Designing a minibinder against the pyocin activator protein PrtN

How does a small helical protein grip a surface where long, flexible, charged side chains surround a modest hydrophobic patch? That is the problem posed by this site on the pyocin activator protein PrtN, from Gammaproteobacteria. All structures and outcomes here come from computing and scoring models of the complex, not from measurement.

Target sequence: MKMNDVEVLTVALEGDLLKLHGPIMTGDHLLKALGYASQEALRQSIVRNTVPVPVFKMEKRRGYFVLVKDVANYLAQRRYAIKAGGSYID

Starting binder, 92 residues: MSEEEEAEEDANLAALTPSERVVVMQMVTAALKFIAQAGGSKRELVRDEIEDWREDLKNDKSMSPSERRISKGAIAVFSRILRRIEAREAAQ

Mutations are always in the binder. Each mutant is made from, and compared with, the best design so far, and its mutations carry forward only where stated.

1. What does Glu44Trp/Asp52Trp/Trp53Gln do in helix 3? Glu44 has no lasting contact, Asp52 forms a salt bridge with target Arg62 and a hydrogen bond to the target's Gly63 backbone, and Trp53 rests on target Arg43. Result: Computed binding goes down, and the binder cannot be placed reliably. Losing the Asp52 contacts may matter, but the three effects cannot be separated.

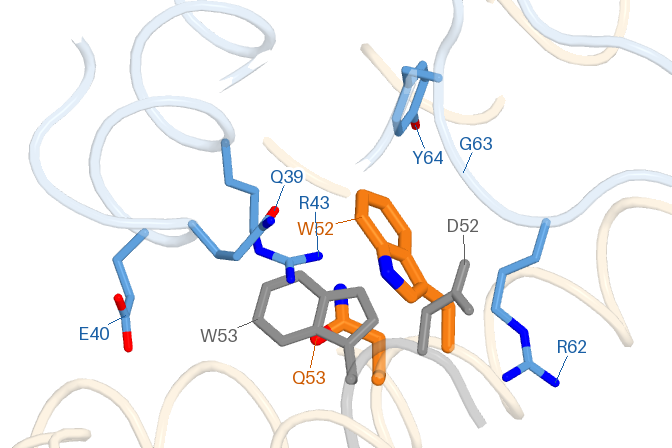
Asp52Trp and Trp53Gln, with old side chains in gray, new ones in orange and target residues, including Arg43, Arg62 and Gly63, in blue. Throughout, dashed lines are the polar contacts of just the one model drawn; the text counts only contacts that most of the models share.

2. How does Phe34Asp/Asp56Gln fare? Phe34, in helix 2, lies against target Ile46, Phe56, Lys57 and Tyr64. Asp56, in helix 3, touches target Gln39 and pairs with target Arg43. Result: The mutant is predicted to be very harmful, with no dependable binding mode. Charge in a hydrophobic patch and a lost salt bridge are both plausible causes.

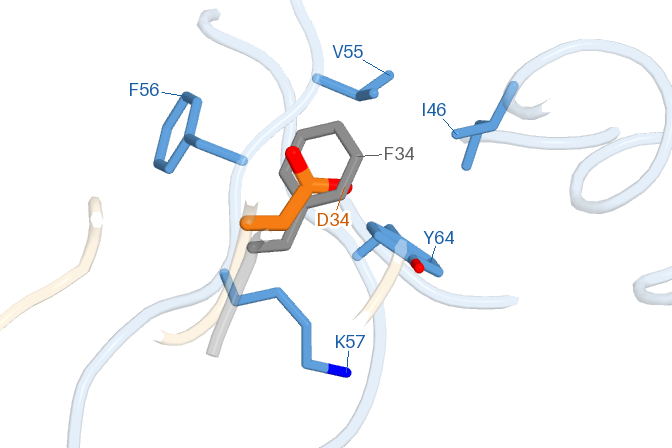
Phe34Asp with target Ile46, Val55, Phe56, Lys57 and Tyr64.

3. Does Val23Ser matter? Val23, in helix 2, makes no consistent contact with the target. Result: The modelled interaction gets stronger, and Ser23 is carried forward. Serine has no regular partner either, so the contacts do not explain the gain.

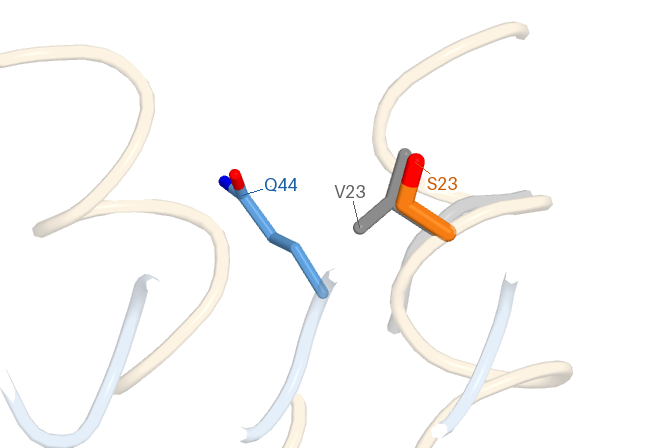
Val23Ser with target Gln44.

4. What follows from Asp56Leu? It puts a hydrocarbon side chain where aspartate meets target Gln39 and Arg43. Result: Computed binding goes down sharply, and no clear complex emerges. The salt bridge is no longer possible, and leucine probably suits these polar neighbours poorly.

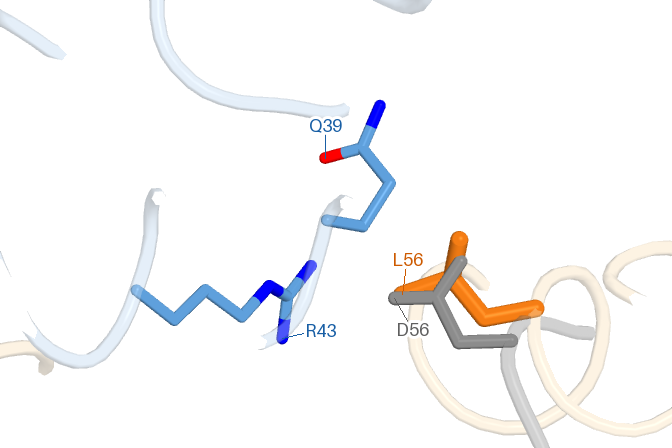
Asp56Leu with target Gln39 and Arg43.

5. What is the effect of Phe34Val/Glu49Trp/Trp53Gln? Phe34 covers the hydrophobic patch, here including target Val55. In helix 3, Glu49 forms a salt bridge with target Lys57, and Trp53 leans on target Arg43. Result: The mutant is far inferior by the score, and its position on the target is uncertain. Reduced packing and the missing charge could each contribute.

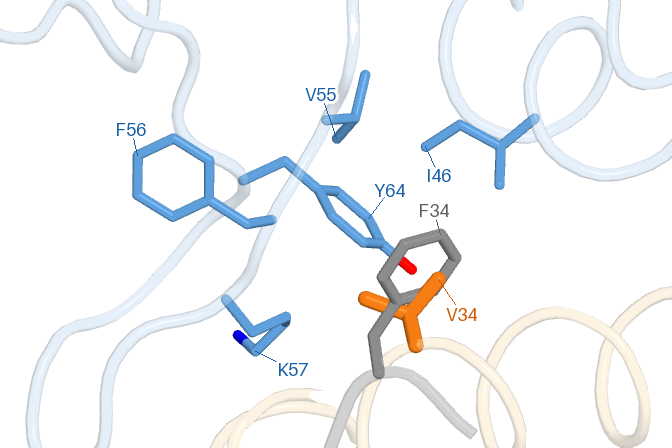
Phe34Val with target Ile46, Val55, Phe56, Lys57 and Tyr64.

6. What happens with Glu49Phe? An aromatic ring replaces the acid that pairs with target Lys57. Result: This is predicted to be strongly deleterious, leaving no trustworthy arrangement of the two proteins. As the only mutation, it suggests that the acid facing target Lys57 is an anchor.

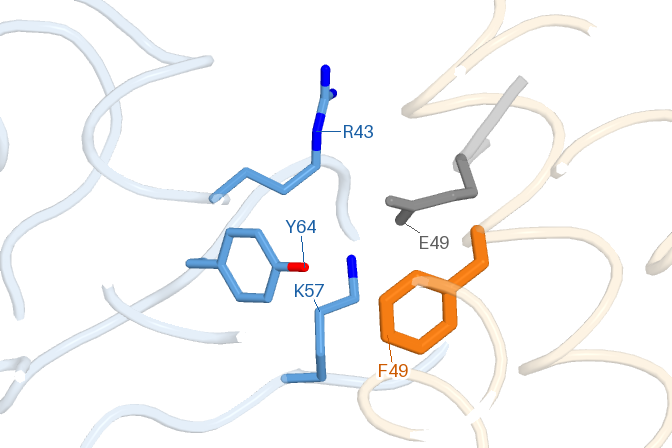
Glu49Phe with target Arg43, Lys57 and Tyr64.

7. How do the aromatic side chains of Ile35Tyr/Ala38Phe/Glu55Trp compare? In helix 2, Ile35 touches target Lys57, and Ala38 touches target Lys57 and Met58. Glu55, in helix 3, pairs with target Arg62. Result: The modelled interaction gets much weaker, and the binder has no well-defined placement. Crowding near target Lys57 is one possible cause, though no mutation is isolated.

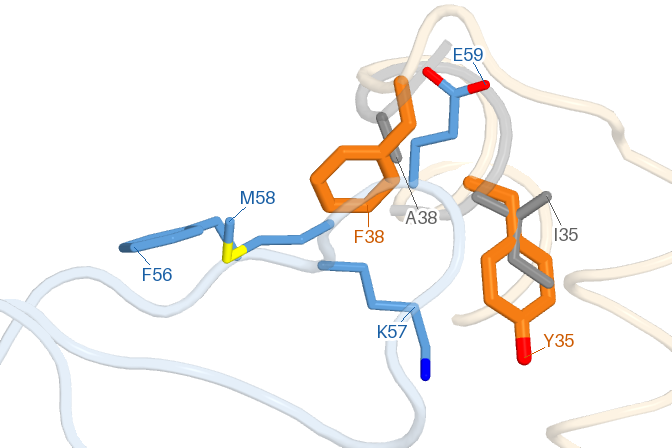
Ala38Phe and Ile35Tyr, laid onto the earlier design's pose, with target Phe56, Lys57, Met58 and Glu59.

8. What comes of Phe34Asp/Ile70His? Phe34 sits on the hydrophobic patch, while Ile70, in helix 4, only grazes target Glu40. Result: Computed binding falls steeply, with no reliable complex. Both mutants containing Asp34 fare badly, which points to the cost of burying a charge, although each carries another mutation.

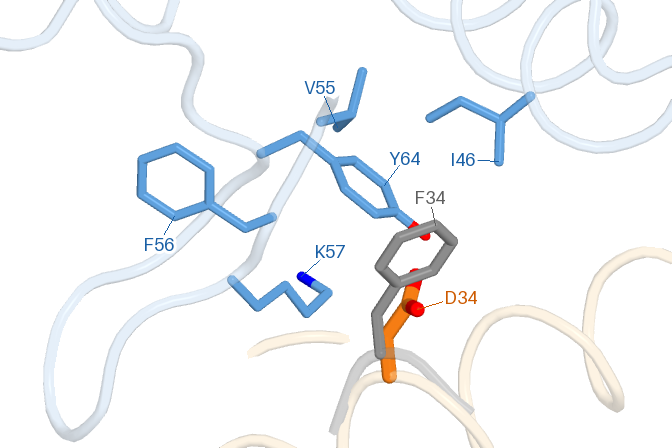
Phe34Asp, laid onto the earlier design's pose, with target Ile46, Val55, Phe56, Lys57 and Tyr64.

9. What does shortening an acid through Glu51Asp do? Glu51, in helix 3, just brushes target Arg62. Result: The mutation is predicted to be neutral and is not kept. Asp51 rests against that arginine, and the unchanged charge may be why little else changes.

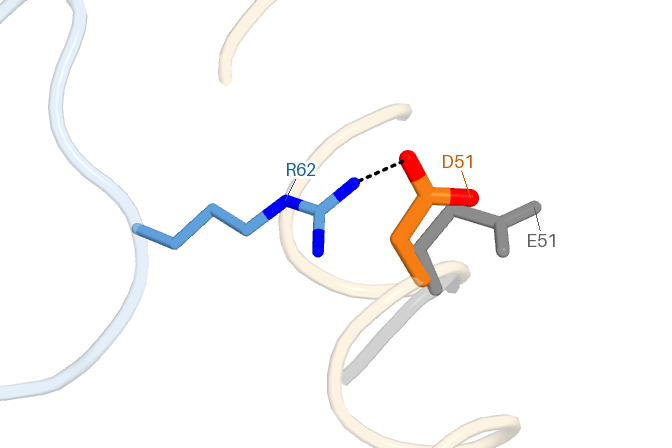
Glu51Asp with target Arg62.

10. How does Ala31Ile/Ser71Asn perform? Ala31, in helix 2, scarcely reaches target Tyr64, and Ser71, in helix 4, scarcely reaches target Glu40. Result: The mutant is inferior by the score. Ile31 presses on target Tyr64 and Asn71 hydrogen-bonds to target Glu40, while binder Glu44 and Glu49 gain polar links to target Lys60 and Tyr64, respectively. However, binder Gln26, Met27 and Ala38 lose their respective contacts with target Val47, Arg43 and Met58, suggesting that added bulk shifts helix 2.

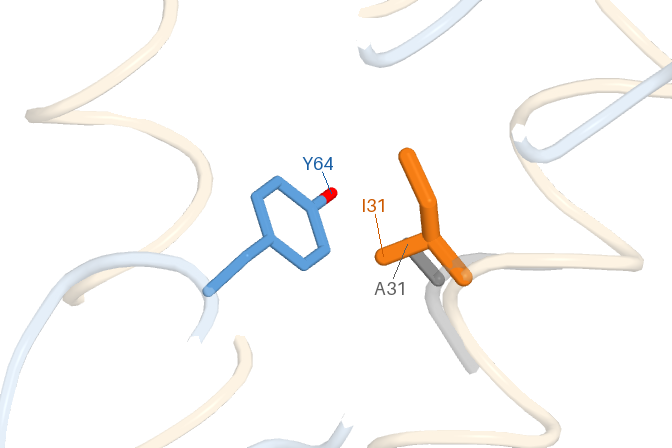
Ala31Ile with target Tyr64.

11. Does Asn12Trp make a difference? Asn12, in helix 1, has no regular partner on the target. Result: It is predicted to be harmless, but offers no gain and is not kept. Trp12 also finds no partner, apparently lying too far from the interface.

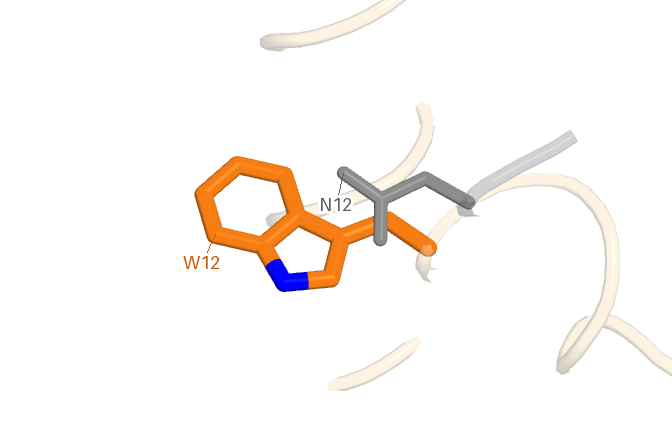
Asn12Trp, with no target residue close enough to be drawn.

12. What does Glu49Lys/Glu51Lys/Glu55Asn bring? Glu49 pairs with target Lys57, Glu51 skims target Arg62, and Glu55 forms a salt bridge with the same arginine. Result: The modelled interaction gets far weaker, and no convincing binding mode remains. Helix 3 probably now repels the basic target loop that it faces.

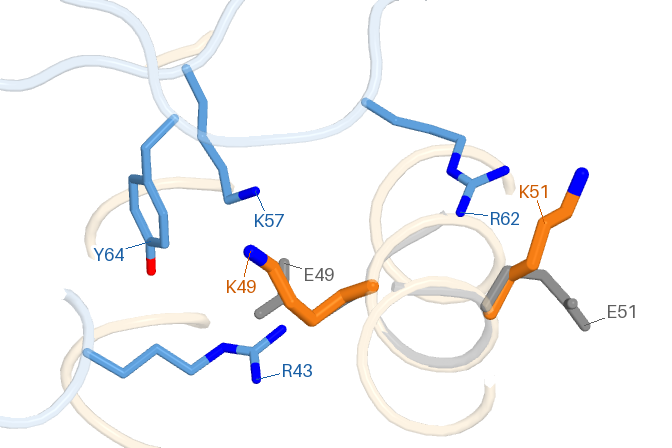
Glu49Lys and Glu51Lys, laid onto the earlier design's pose, with target Arg43, Lys57, Arg62 and Tyr64.

13. How does Met27Arg/Trp53Tyr fare? Met27, in helix 2, lies along target Arg43, Gln44 and Val47, and Trp53 also touches target Arg43. Result: The pair is predicted to be beneficial and is carried forward. Arg27 forms a salt bridge with target Glu40, and Tyr53 keeps a ring on target Arg43. Binder Met63 and Ser71 also engage target Glu40. These gains may outweigh the like charges brought together, binder Arg27 near target Arg43 and binder Asp56 near target Glu40, but neither mutation can take sole credit.

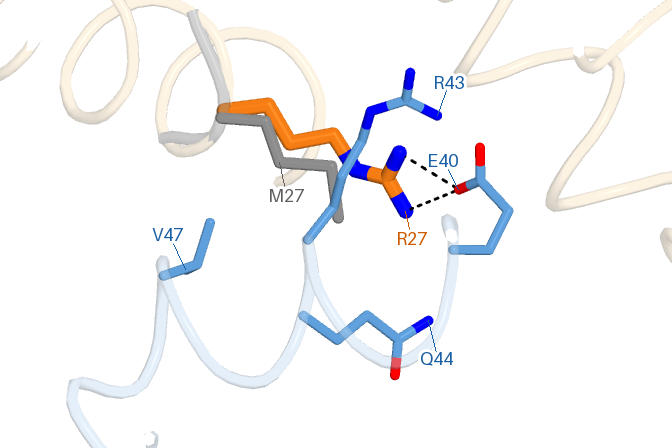
Met27Arg with target Glu40, Arg43, Gln44 and Val47.

14. What is the effect of Glu51Asn? An amide replaces the acid in glancing contact with target Arg62. Result: Computed binding goes down. Asn51 makes the same marginal contact, so contacts alone give no explanation. Since the similarly sized aspartate is tolerated, negative charge may help here at a distance.

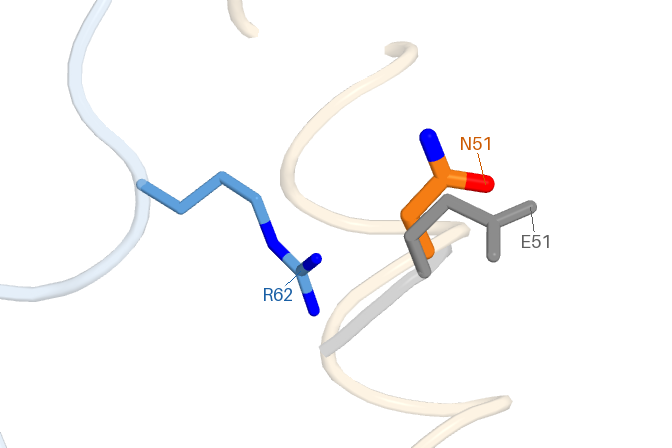
Glu51Asn with target Arg62.

15. What happens with Ile35Val? It removes one carbon from a side chain resting on target Lys57. Result: The mutation is predicted to be harmful. Val35 and binder Ala38 both lose touch with that lysine, although binder Phe34 gains target Phe56 and binder Glu51 settles against target Arg62. Isoleucine's extra reach seems useful in this design.

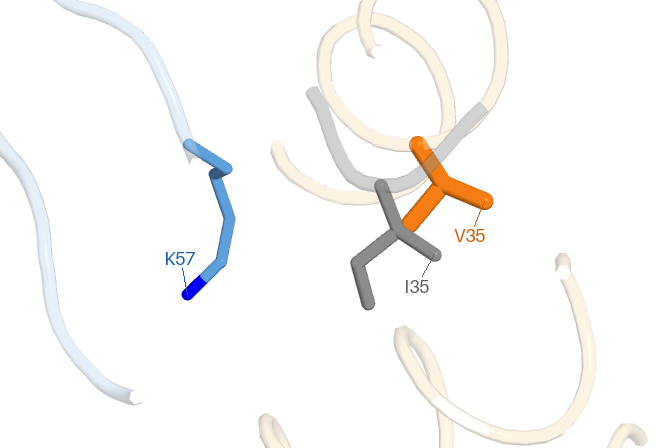
Ile35Val with target Lys57.

16. How does Gln26Phe/Glu49Gln compare? Gln26, in helix 2, touches target Val47, and Glu49 lies against target Lys57 in a salt bridge. Result: By the score it is far inferior, and the complex is poorly defined. Glutamine keeps glutamate's shape without its charge, so this fits a need for an acid at position 49, though Phe26 may share the blame.

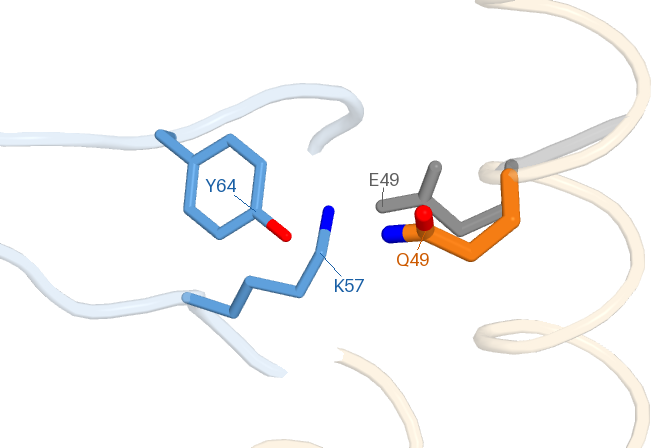
Glu49Gln, laid onto the earlier design's pose, with target Lys57 and Tyr64.

17. What does Arg27Gly do? Arg27 pairs with target Glu40 but also sits close to the positive charge of target Arg43. Result: The modelled interaction gets much weaker. Gly27 hardly reaches target Val47, binder Met63 leaves target Glu40, and binder Glu55 loses its salt bridge, despite some new packing elsewhere. A long side chain probably matters here, and glycine may also loosen the helix.

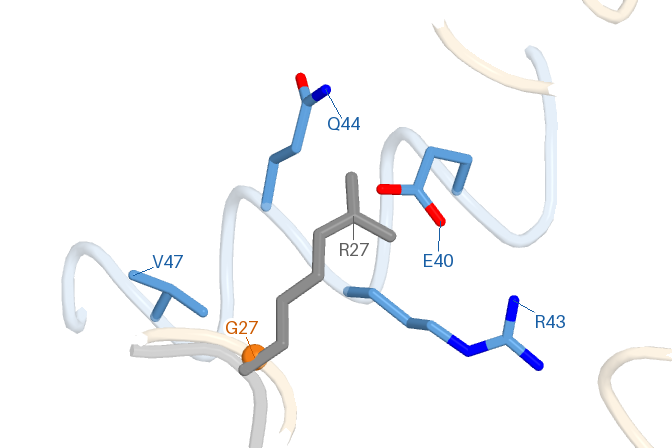
Arg27Gly with target Glu40, Arg43, Gln44 and Val47.

18. What follows from Phe34Leu? The ring currently contacts target Ile46, Val55, Lys57 and Tyr64. Result: Computed binding goes up, and Leu34 is carried forward. Leucine keeps the same partners. Binder Ala30 now meets target Val47, the backbone of binder Ser41 hydrogen-bonds to target Glu59, and binder Glu49 hydrogen-bonds to target Tyr64, while binder Ile35 leaves target Lys57. A somewhat smaller hydrophobic side chain may let its neighbours settle closer.

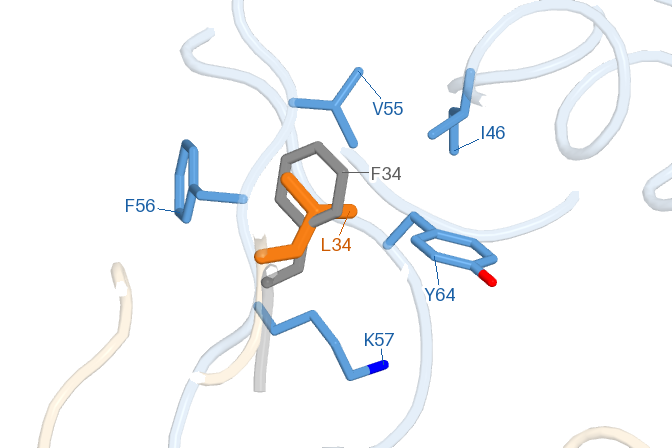
Phe34Leu with target Ile46, Val55, Phe56, Lys57 and Tyr64.

19. What comes of Ser23Val/Glu55Tyr/Asp56Asn? Ser23 has no lasting contact, and Glu55 pairs with target Arg62. Asp56 hydrogen-bonds to target Gln39 and pairs with target Arg43, but lies near the negative charge of target Glu40. Result: The combination is predicted to be helpful and is kept. Val23 grazes target Gln44, Tyr55 lies against target Arg62, and Asn56 stays on target Gln39. Binder Arg27 trades its salt bridge for packing and a hydrogen bond with target Gln44, binder Glu44 meets target Glu59, and binder Asp48 leaves target Arg62. Asparagine may ease repulsion while staying polar, unlike leucine, but the individual contributions are unknown.

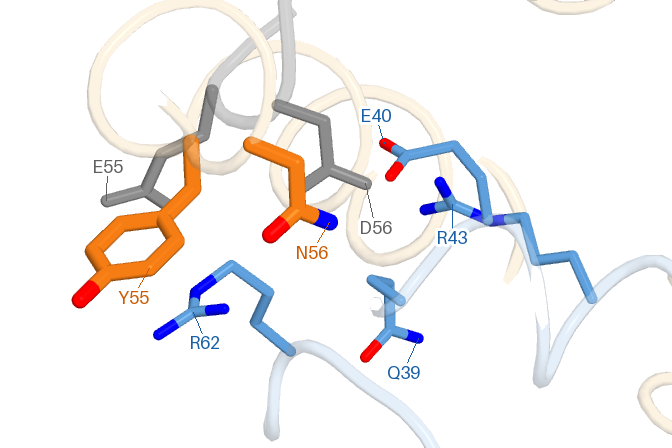
Asp56Asn and Glu55Tyr with target Gln39, Glu40, Arg43 and Arg62.

The best design overall is mutant 19, which differs from the start by Met27Arg/Phe34Leu/Trp53Tyr/Glu55Tyr/Asp56Asn. It is far superior to the start by the score, and its interface is predicted with confidence.

Final binder: MSEEEEAEEDANLAALTPSERVVVMQRVTAALKLIAQAGGSKRELVRDEIEDYRYNLKNDKSMSPSERRISKGAIAVFSRILRRIEAREAAQ

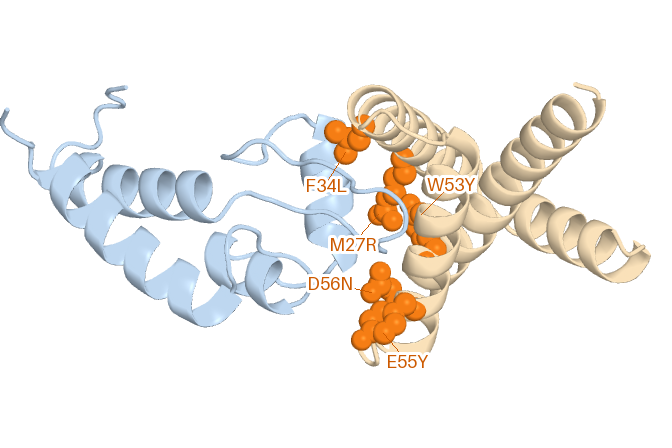
The whole final complex, with the target in pale blue, the binder in pale orange and side chains that differ from the start as orange spheres.

What does this target want from a binder? On helix 2, the predictions favor a hydrophobic residue at position 34, leucine over phenylalanine, against target Ile46, Val55 and Tyr64. They also favor isoleucine over valine at 35, beside target Lys57, and a long side chain such as arginine at 27, along target Arg43, Gln44 and Val47.

On helix 3, they favor acids facing the target's basic loop. The clearest case is binder Glu49 opposite target Lys57, with support for an acid at 51 and, less directly, for binder Asp52 beside target Arg43 and Arg62. Tyrosines at 53 and 55 against those arginines, and a polar asparagine at 56, do well but are tested only in combinations.

The predictions argue against removing the charge at binder position 49 or 51, and against glycine at 27 or leucine at 56. Combined mutations also caution against aspartate at 34, lysines facing the basic loop, and extra bulk at 31, 35 and 38.